# A nanobody at the helix and strand of a Roadblock/LAMTOR2 domain

## The starting interface

The starting design was a 125-residue nanobody, seated against a helix and a strand of a Roadblock/LAMTOR2 domain-containing protein from Oceanospirillaceae. All structures and binding outcomes described here were computed, and none was measured.

Target sequence: MSDLLGSVDKEGLVLCSCVLKGKQVVTSSFGKKVRNHETIAKQTFSYIFLNVSKHKSKHNEAHLEIGDKRLSGFLLKADTVLVCLSDKETSVTQVRAHIKQIQSKVLQAEVERMLA

Starting nanobody: QVQLVETGGGLVQAGGSLRLSCAASGRTDSIVLMAWFRQAPGTEREFVALIFDNGTAAYADSVKGRFVISRDNDKNMAYLQMNSLKSEDTAIYYCGAQNEFGAEITIRLERLDYWGQGTQVTVSS

Folding the sequences together gives this model.
Amino acid sequence: MSDLLGSVDKEGLVLCSCVLKGKQVVTSSFGKKVRNHETIAKQTFSYIFLNVSKHKSKHNEAHLEIGDKRLSGFLLKADTVLVCLSDKETSVTQVRAHIKQIQSKVLQAEVERMLA
Amino acid sequence: QVQLVETGGGLVQAGGSLRLSCAASGRTDSIVLMAWFRQAPGTEREFVALIFDNGTAAYADSVKGRFVISRDNDKNMAYLQMNSLKSEDTAIYYCGAQNEFGAEITIRLERLDYWGQGTQVTVSS
Repeated sequence: MSDLLGSVDKEGLVLCSCVLKGKQVVTSSFGKKVRNHETIAKQTFSYIFLNVSKHKSKHNEAHLEIGDKRLSGFLLKADTVLVCLSDKETSVTQVRAHIKQIQSKVLQAEVERMLA
Repeated sequence: QVQLVETGGGLVQAGGSLRLSCAASGRTDSIVLMAWFRQAPGTEREFVALIFDNGTAAYADSVKGRFVISRDNDKNMAYLQMNSLKSEDTAIYYCGAQNEFGAEITIRLERLDYWGQGTQVTVSS
């Protein structure tokens, strides 16, 4: 998980990130200056993805823009969300593409681990 | 179509309390989020607090511990209890609301689907 954040954080794209399991922050690179954003993320993304399971099971991505920043949540598995902080003007499409490439690598590594 | 009306603003001394109300009317059954923002003269509109239809709430750091947002889904009301008020809390306070999500879930807090006209809160020292 900590190696994941090293891959997720990317200058000019993802300022920092965290992994939520349910309502709990499992690992985080959010610093002191953006602690409010981390707090908002852990309070809101558990609701967003819980509510998605009641209405539409196909949603695996959600975004919350506040001030000059955007929090982007990506569902990794049932109760686990990767949250990325970006500047609001940063392309959502580029962030999504970056995260999907990492998710593919993580999924491949997990499959290899299971087969060992 | 949803209309939002804020009430409860006024003049209060520093250290005092005030409770704002936001009444939603119209097609309110799809509202999943209500929020409070504020704007002082010469500044940009600032996020204060939000609440989802299940009662999950979040706050700006500047008001956390002093303000409490709540919601009555049966009455289509949101409330902002403001305690320990400071002169820097002086602003026009706006209520906003967001409809249930479509194909993608993107919440733009400064560009919610519906907005009220605002209510003035003035904190005197």

Numbering runs sequentially along each chain, without an antibody scheme. The binder's CDR2 lay on the helix, with F52 against target T44 and Y47, N54 against Y47, and A58 against I40. Binder D53 hydrogen-bonded to target Y47.

CDR3 ran alongside the strand, where binder I105, I107 and L109 paired backbone to backbone with target H63 and E65. Their side chains covered target I48, A62, L64 and I66, while binder R108 formed a salt bridge with target E65.

Each round altered the binder and was compared with the reference, the best design up to that point.

## CDR2 along the helix

With N54K and A58L introduced in the first round, the predicted verdict for binding was impairment. The lysine only grazed target Y47, where the asparagine had packed, and the leucine rested on target Q43 instead of I40. Either lost contact could have been responsible.

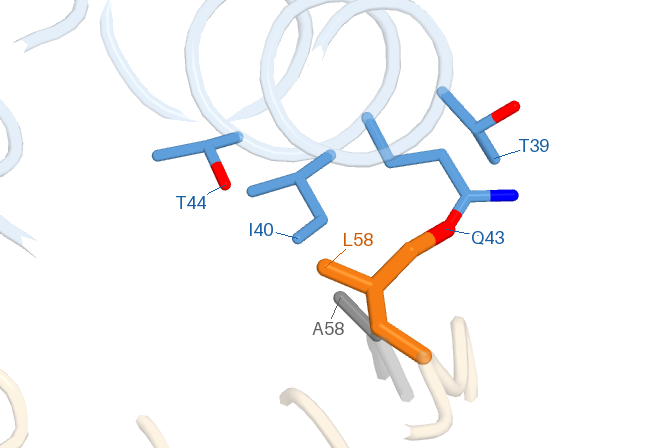
A58L near target I40, Q43 and T44, with the old side chain in gray, the new one in orange and target residues in blue. The close-ups each come from a single predicted structure, whose polar contacts are dashed; the description keeps to bonds found in a majority of the models.

The next round brought N54F and F101W, which hurt predicted binding. The new phenylalanine reached target Y47, I48 and N51, and the tryptophan met target I48 and A62, whereas binder F101 had had no steady partner. However, target Y47 lost its packing with binder F52 and its hydrogen bond with D53. The added rings may have disturbed contacts worth more than those they made.

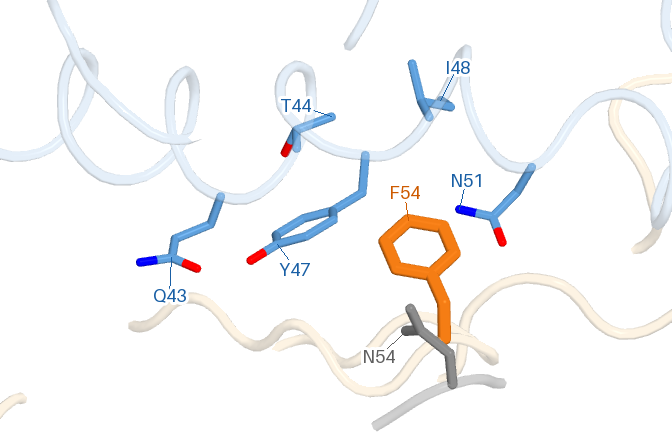
N54F beside target Y47, I48 and N51.

For A58M, the predicted outcome was a loss of affinity. Methionine kept the alanine's contact with target I40 and added Q43, so the contacts alone did not explain the loss. Together with the leucine variant, it suggested that a small residue suits this close approach to the helix.

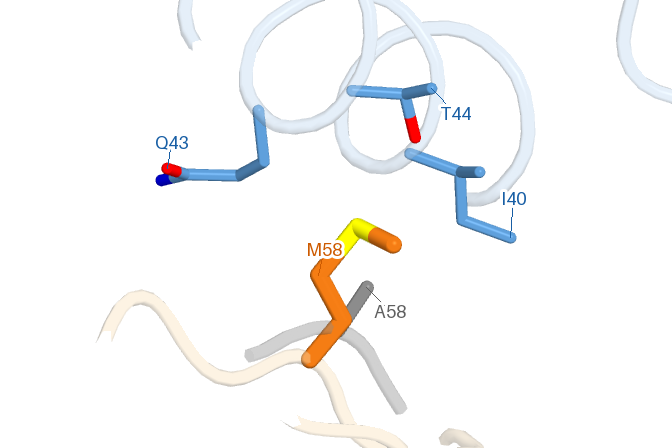
A58M beside target I40, Q43 and T44.

## CDR1 and CDR3 near the end of the helix

Predicted affinity for the F101L variant went up. Leucine brushed target I48, where phenylalanine had made no lasting contact, and the backbone of binder A57 gained a hydrogen bond to target Q43. The smaller side chain may have let the loops settle more comfortably, since its own contact was marginal. This variant became the reference.

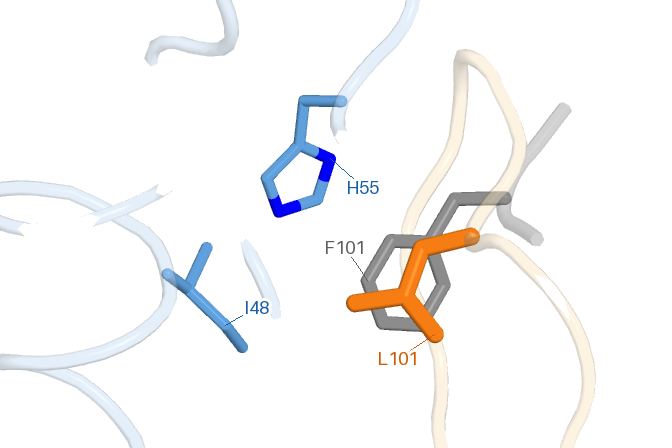
F101L near target I48 and H55.

Applied to this binder, V32W and A103D were predicted to be beneficial. Valine had scarcely reached target Y47, but the broad tryptophan ring packed on both Y47 and N51. The aspartate gave up the alanine's backbone hydrogen bond to target H59 and lay loosely by H55 and S57.

The pose shifted, bringing binder F52 onto target I48 and giving binder D61 a backbone hydrogen bond to target N36, while binder T56 and A57 lost contacts with target Q43. Better coverage of the helix was a plausible cause, though neither substitution was tested alone. Both joined F101L in the reference.

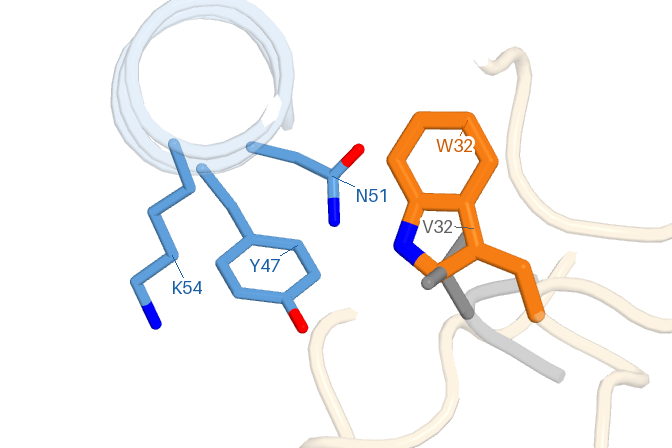
V32W beside target Y47, N51 and K54.

## Between the helix and the strand

When Y59K and I107E were introduced, the predicted verdict was severe impairment, and the binder could not be placed reliably. Binder Y59 had only skimmed target N36, I40 and Q43, whereas I107 had packed on target I48 and L64 while pairing with the strand. Burying a carboxylate among such hydrocarbon side chains is costly, which made I107E the likelier cause.

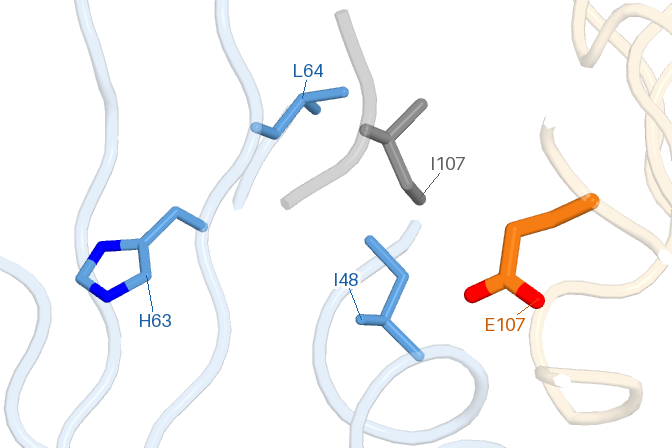
I107E near target I48, H63 and L64, with the variant laid onto the earlier design's pose.

Next came L50S and G102R, which badly hurt predicted binding. The original residues had lightly touched target T44 and H55, respectively, and neither replacement found a steady partner. The pose moved, parting binder W32 from target N51, and binder F52 and I107 from target I48. The leucine may have supported neighboring side chains, or the arginine may have disturbed its loop.

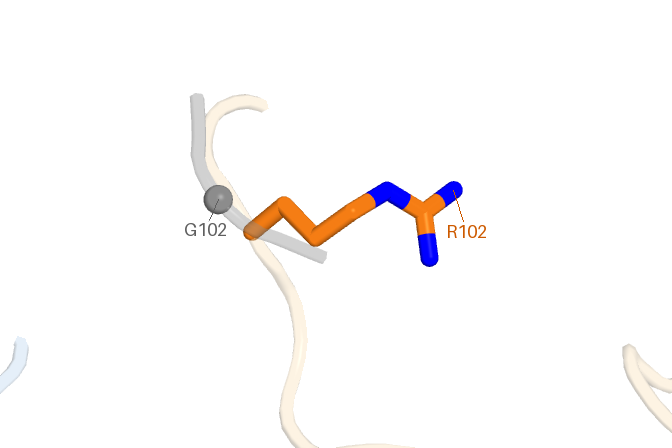
G102R, with no target residue close enough to be drawn.

For F52L with N54H, the predicted outcome was a large loss of affinity. Binder F52 had spanned target T44, Y47 and I48, with N54 also resting on Y47, but the variant had no dependable pose. Leucine is hydrophobic yet lacks the flat ring that may have fitted this patch, and the histidine could also have contributed.

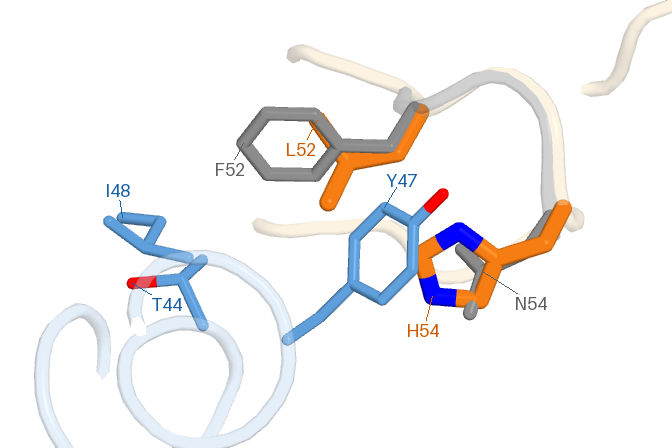
F52L and N54H near target T44, Y47 and I48, with the variant laid onto the earlier design's pose.

Predicted affinity for the F52Y and N54Y variant went down sharply. No trustworthy arrangement replaced the original packing around target Y47, so keeping a ring at binder position 52 was not sufficient in this pair. The added hydroxyl may have lacked room or a partner, or the bulk at position 54 may have crowded the helix.

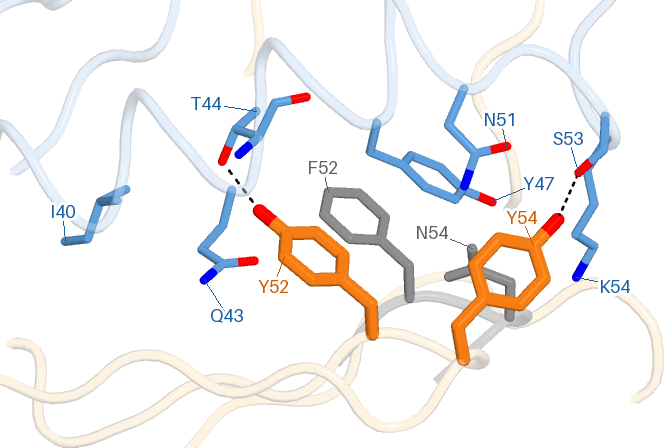
F52Y and N54Y near target Q43, T44, Y47 and N51.

Applied together, F52R and L109K were predicted to be highly detrimental, and the model left the pose unresolved. Binder F52 had covered the helix, while L109 had packed on target L64 and I66. Both substitutions put a positive charge on a largely nonpolar surface, probably with little to repay the loss of surrounding water.

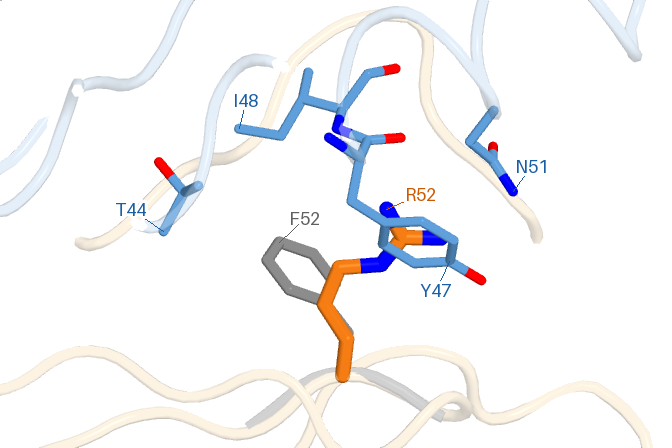
F52R near target T44, Y47, I48 and N51, with the variant laid onto the earlier design's pose.

With D103H and I107F in place, the predicted verdict was marked impairment. The histidine traded faint contacts with target H55 and S57 for one with H59. The phenylalanine retained the strand pairing and target L64, but lost I48. As the pose shifted, binder F52 slid from target T44 and Y47 onto I40, and binder W32 left target N51. A ring at position 107 may have fitted poorly between helix and strand, although this round did not isolate it.

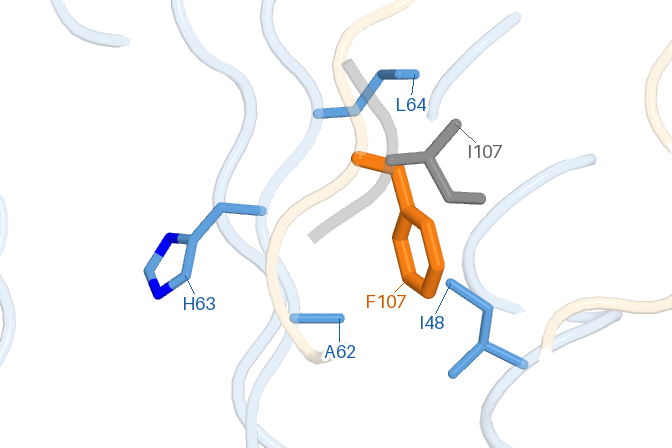
I107F beside target I48, A62, H63 and L64.

## The helix face and its adjoining loop

The following round introduced W32T and G102F, which hurt predicted binding. Threonine barely reached target Y47, surrendering the tryptophan's packing on Y47 and N51. The phenylalanine met target K56, where glycine had brushed H55. CDR2 regained contacts with target Q43, but binder F52 and I107 both left target I48. This largely reversed the changes that had accompanied V32W and A103D, consistent with a role for the large ring at position 32.

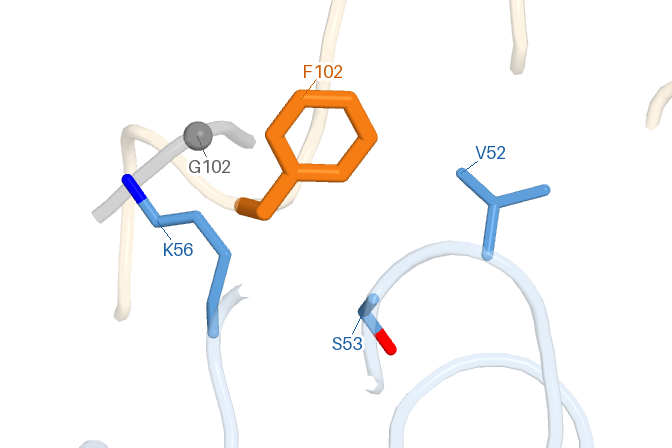
G102F near target V52, S53 and K56, with the old binder laid onto the new pose.

For F52I with Y59K, the predicted outcome was a steep loss of affinity, without a credible pose. A branched isoleucine may have been unable to reproduce the phenylalanine's coverage of target T44, Y47 and I48. However, both variants carrying Y59K had lost their pose, so the tyrosine might have mattered more than its light contacts implied.

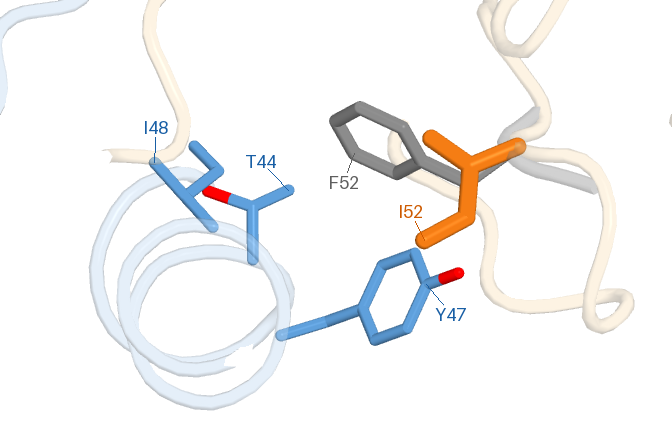
F52I near target T44, Y47 and I48, with the variant laid onto the earlier design's pose.

Predicted affinity for the G102Y and D103T variant stayed about the same. Tyrosine packed on target H55, which glycine had only grazed, and threonine lay loosely by target S57 and H59 instead of H55 and S57. This edge of the interface apparently had room for a ring but offered little net reward, and the reference was retained.

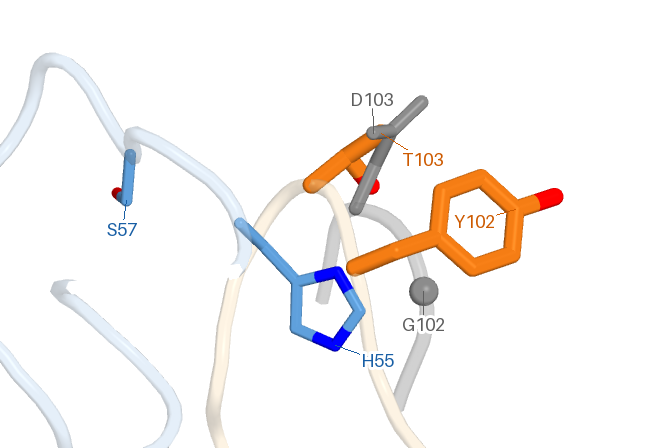
G102Y and D103T beside target H55 and S57.

## The far end of the strand

Applied alone, L109H was predicted to be strongly detrimental. Leucine had packed on target L64 and I66 while its backbone paired with E65, and the histidine variant yielded no reliable pose. A polar ring was probably a poor match for those aliphatic side chains.

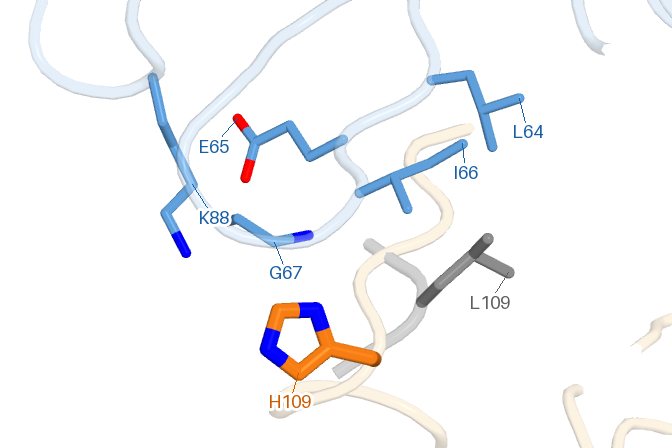
L109H near target L64, E65 and I66, with the variant laid onto the earlier design's pose.

With L109F introduced, the predicted verdict was again severe impairment. Phenylalanine preserved the leucine's contacts and also reached target I40. Yet the pose shifted, taking binder F52 off target Y47 and I48, and binder W32 off target N51. New packing on target Q43 evidently did not compensate. The position appeared to need leucine's shape as well as its hydrophobicity.

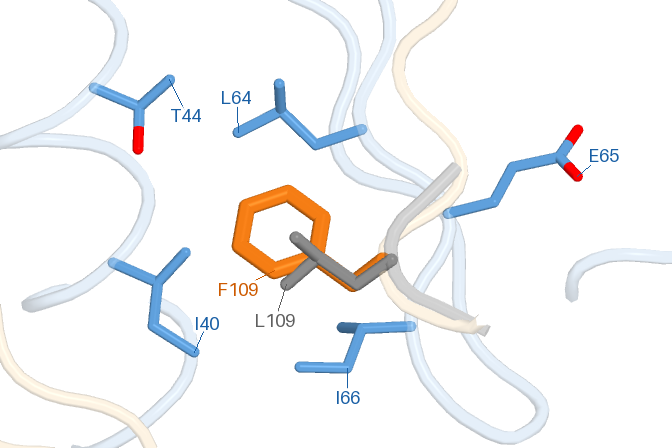
L109F beside target I40, L64, E65 and I66.

## CDR2 beside target Q43

Then came T56S and A57H, which helped predicted binding. Serine replaced the threonine's packing on target Y47 with light contacts to K23, Q43 and Y47, while histidine, like alanine, just touched target Q43. Elsewhere, binder D53 packed on target Y47, binder D103 hydrogen-bonded to target S57, and the backbone hydrogen bond to target N36 passed from binder D61 to Y59. The benefit seemed indirect and could not be assigned to either substitution. Both entered the reference.

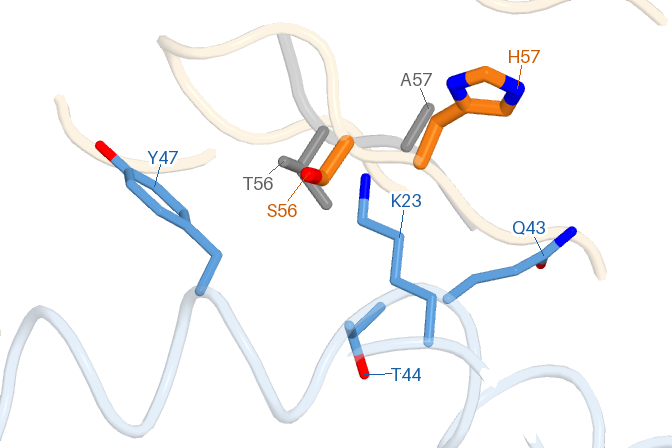
T56S and A57H near target K23, Q43, T44 and Y47.

## The interface as a whole

The best design carried V32W, T56S, A57H, F101L and A103D. It had a confidently modelled interface and was predicted to bind far better than the starting nanobody.

Final nanobody: QVQLVETGGGLVQAGGSLRLSCAASGRTDSIWLMAWFRQAPGTEREFVALIFDNGSHAYADSVKGRFVISRDNDKNMAYLQMNSLKSEDTAIYYCGAQNELGDEITIRLERLDYWGQGTQVTVSS

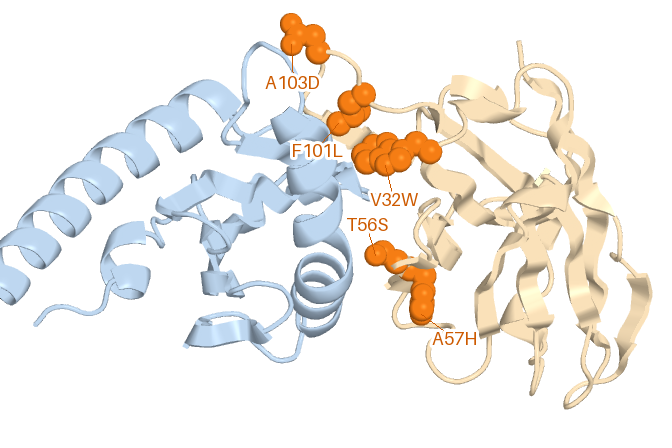
The final complex, with the target in pale blue, the binder in pale orange and side chains that differ from the start as orange spheres.

The predictions favored a binder that held helix and strand together. On the helix, they favored phenylalanine at binder position 52 over target T44, Y47 and I48, with tryptophan at 32 extending coverage to target N51. Binder D53 and N54 flanked target Y47, and a small alanine at 58 suited target I40. The evidence for positions 32, 52 and 54 came only from paired substitutions.

Along the strand, they favored backbone pairing with target H63 and E65, and aliphatic side chains at binder positions 105, 107 and 109, with the clearest evidence for leucine at 109. Leucine was also preferred to phenylalanine at 101. Polar residues served at the rim, where binder R108 and E100 formed salt bridges with target E65 and K54, and binder D103 hydrogen-bonded to target S57 and H59.

The predictions disfavored charges on the nonpolar patches, rings at binder positions 107 and 109, and extra bulk at 54 and 58. Above all, they disfavored new local contacts that came at the expense of packing on target Y47 and I48.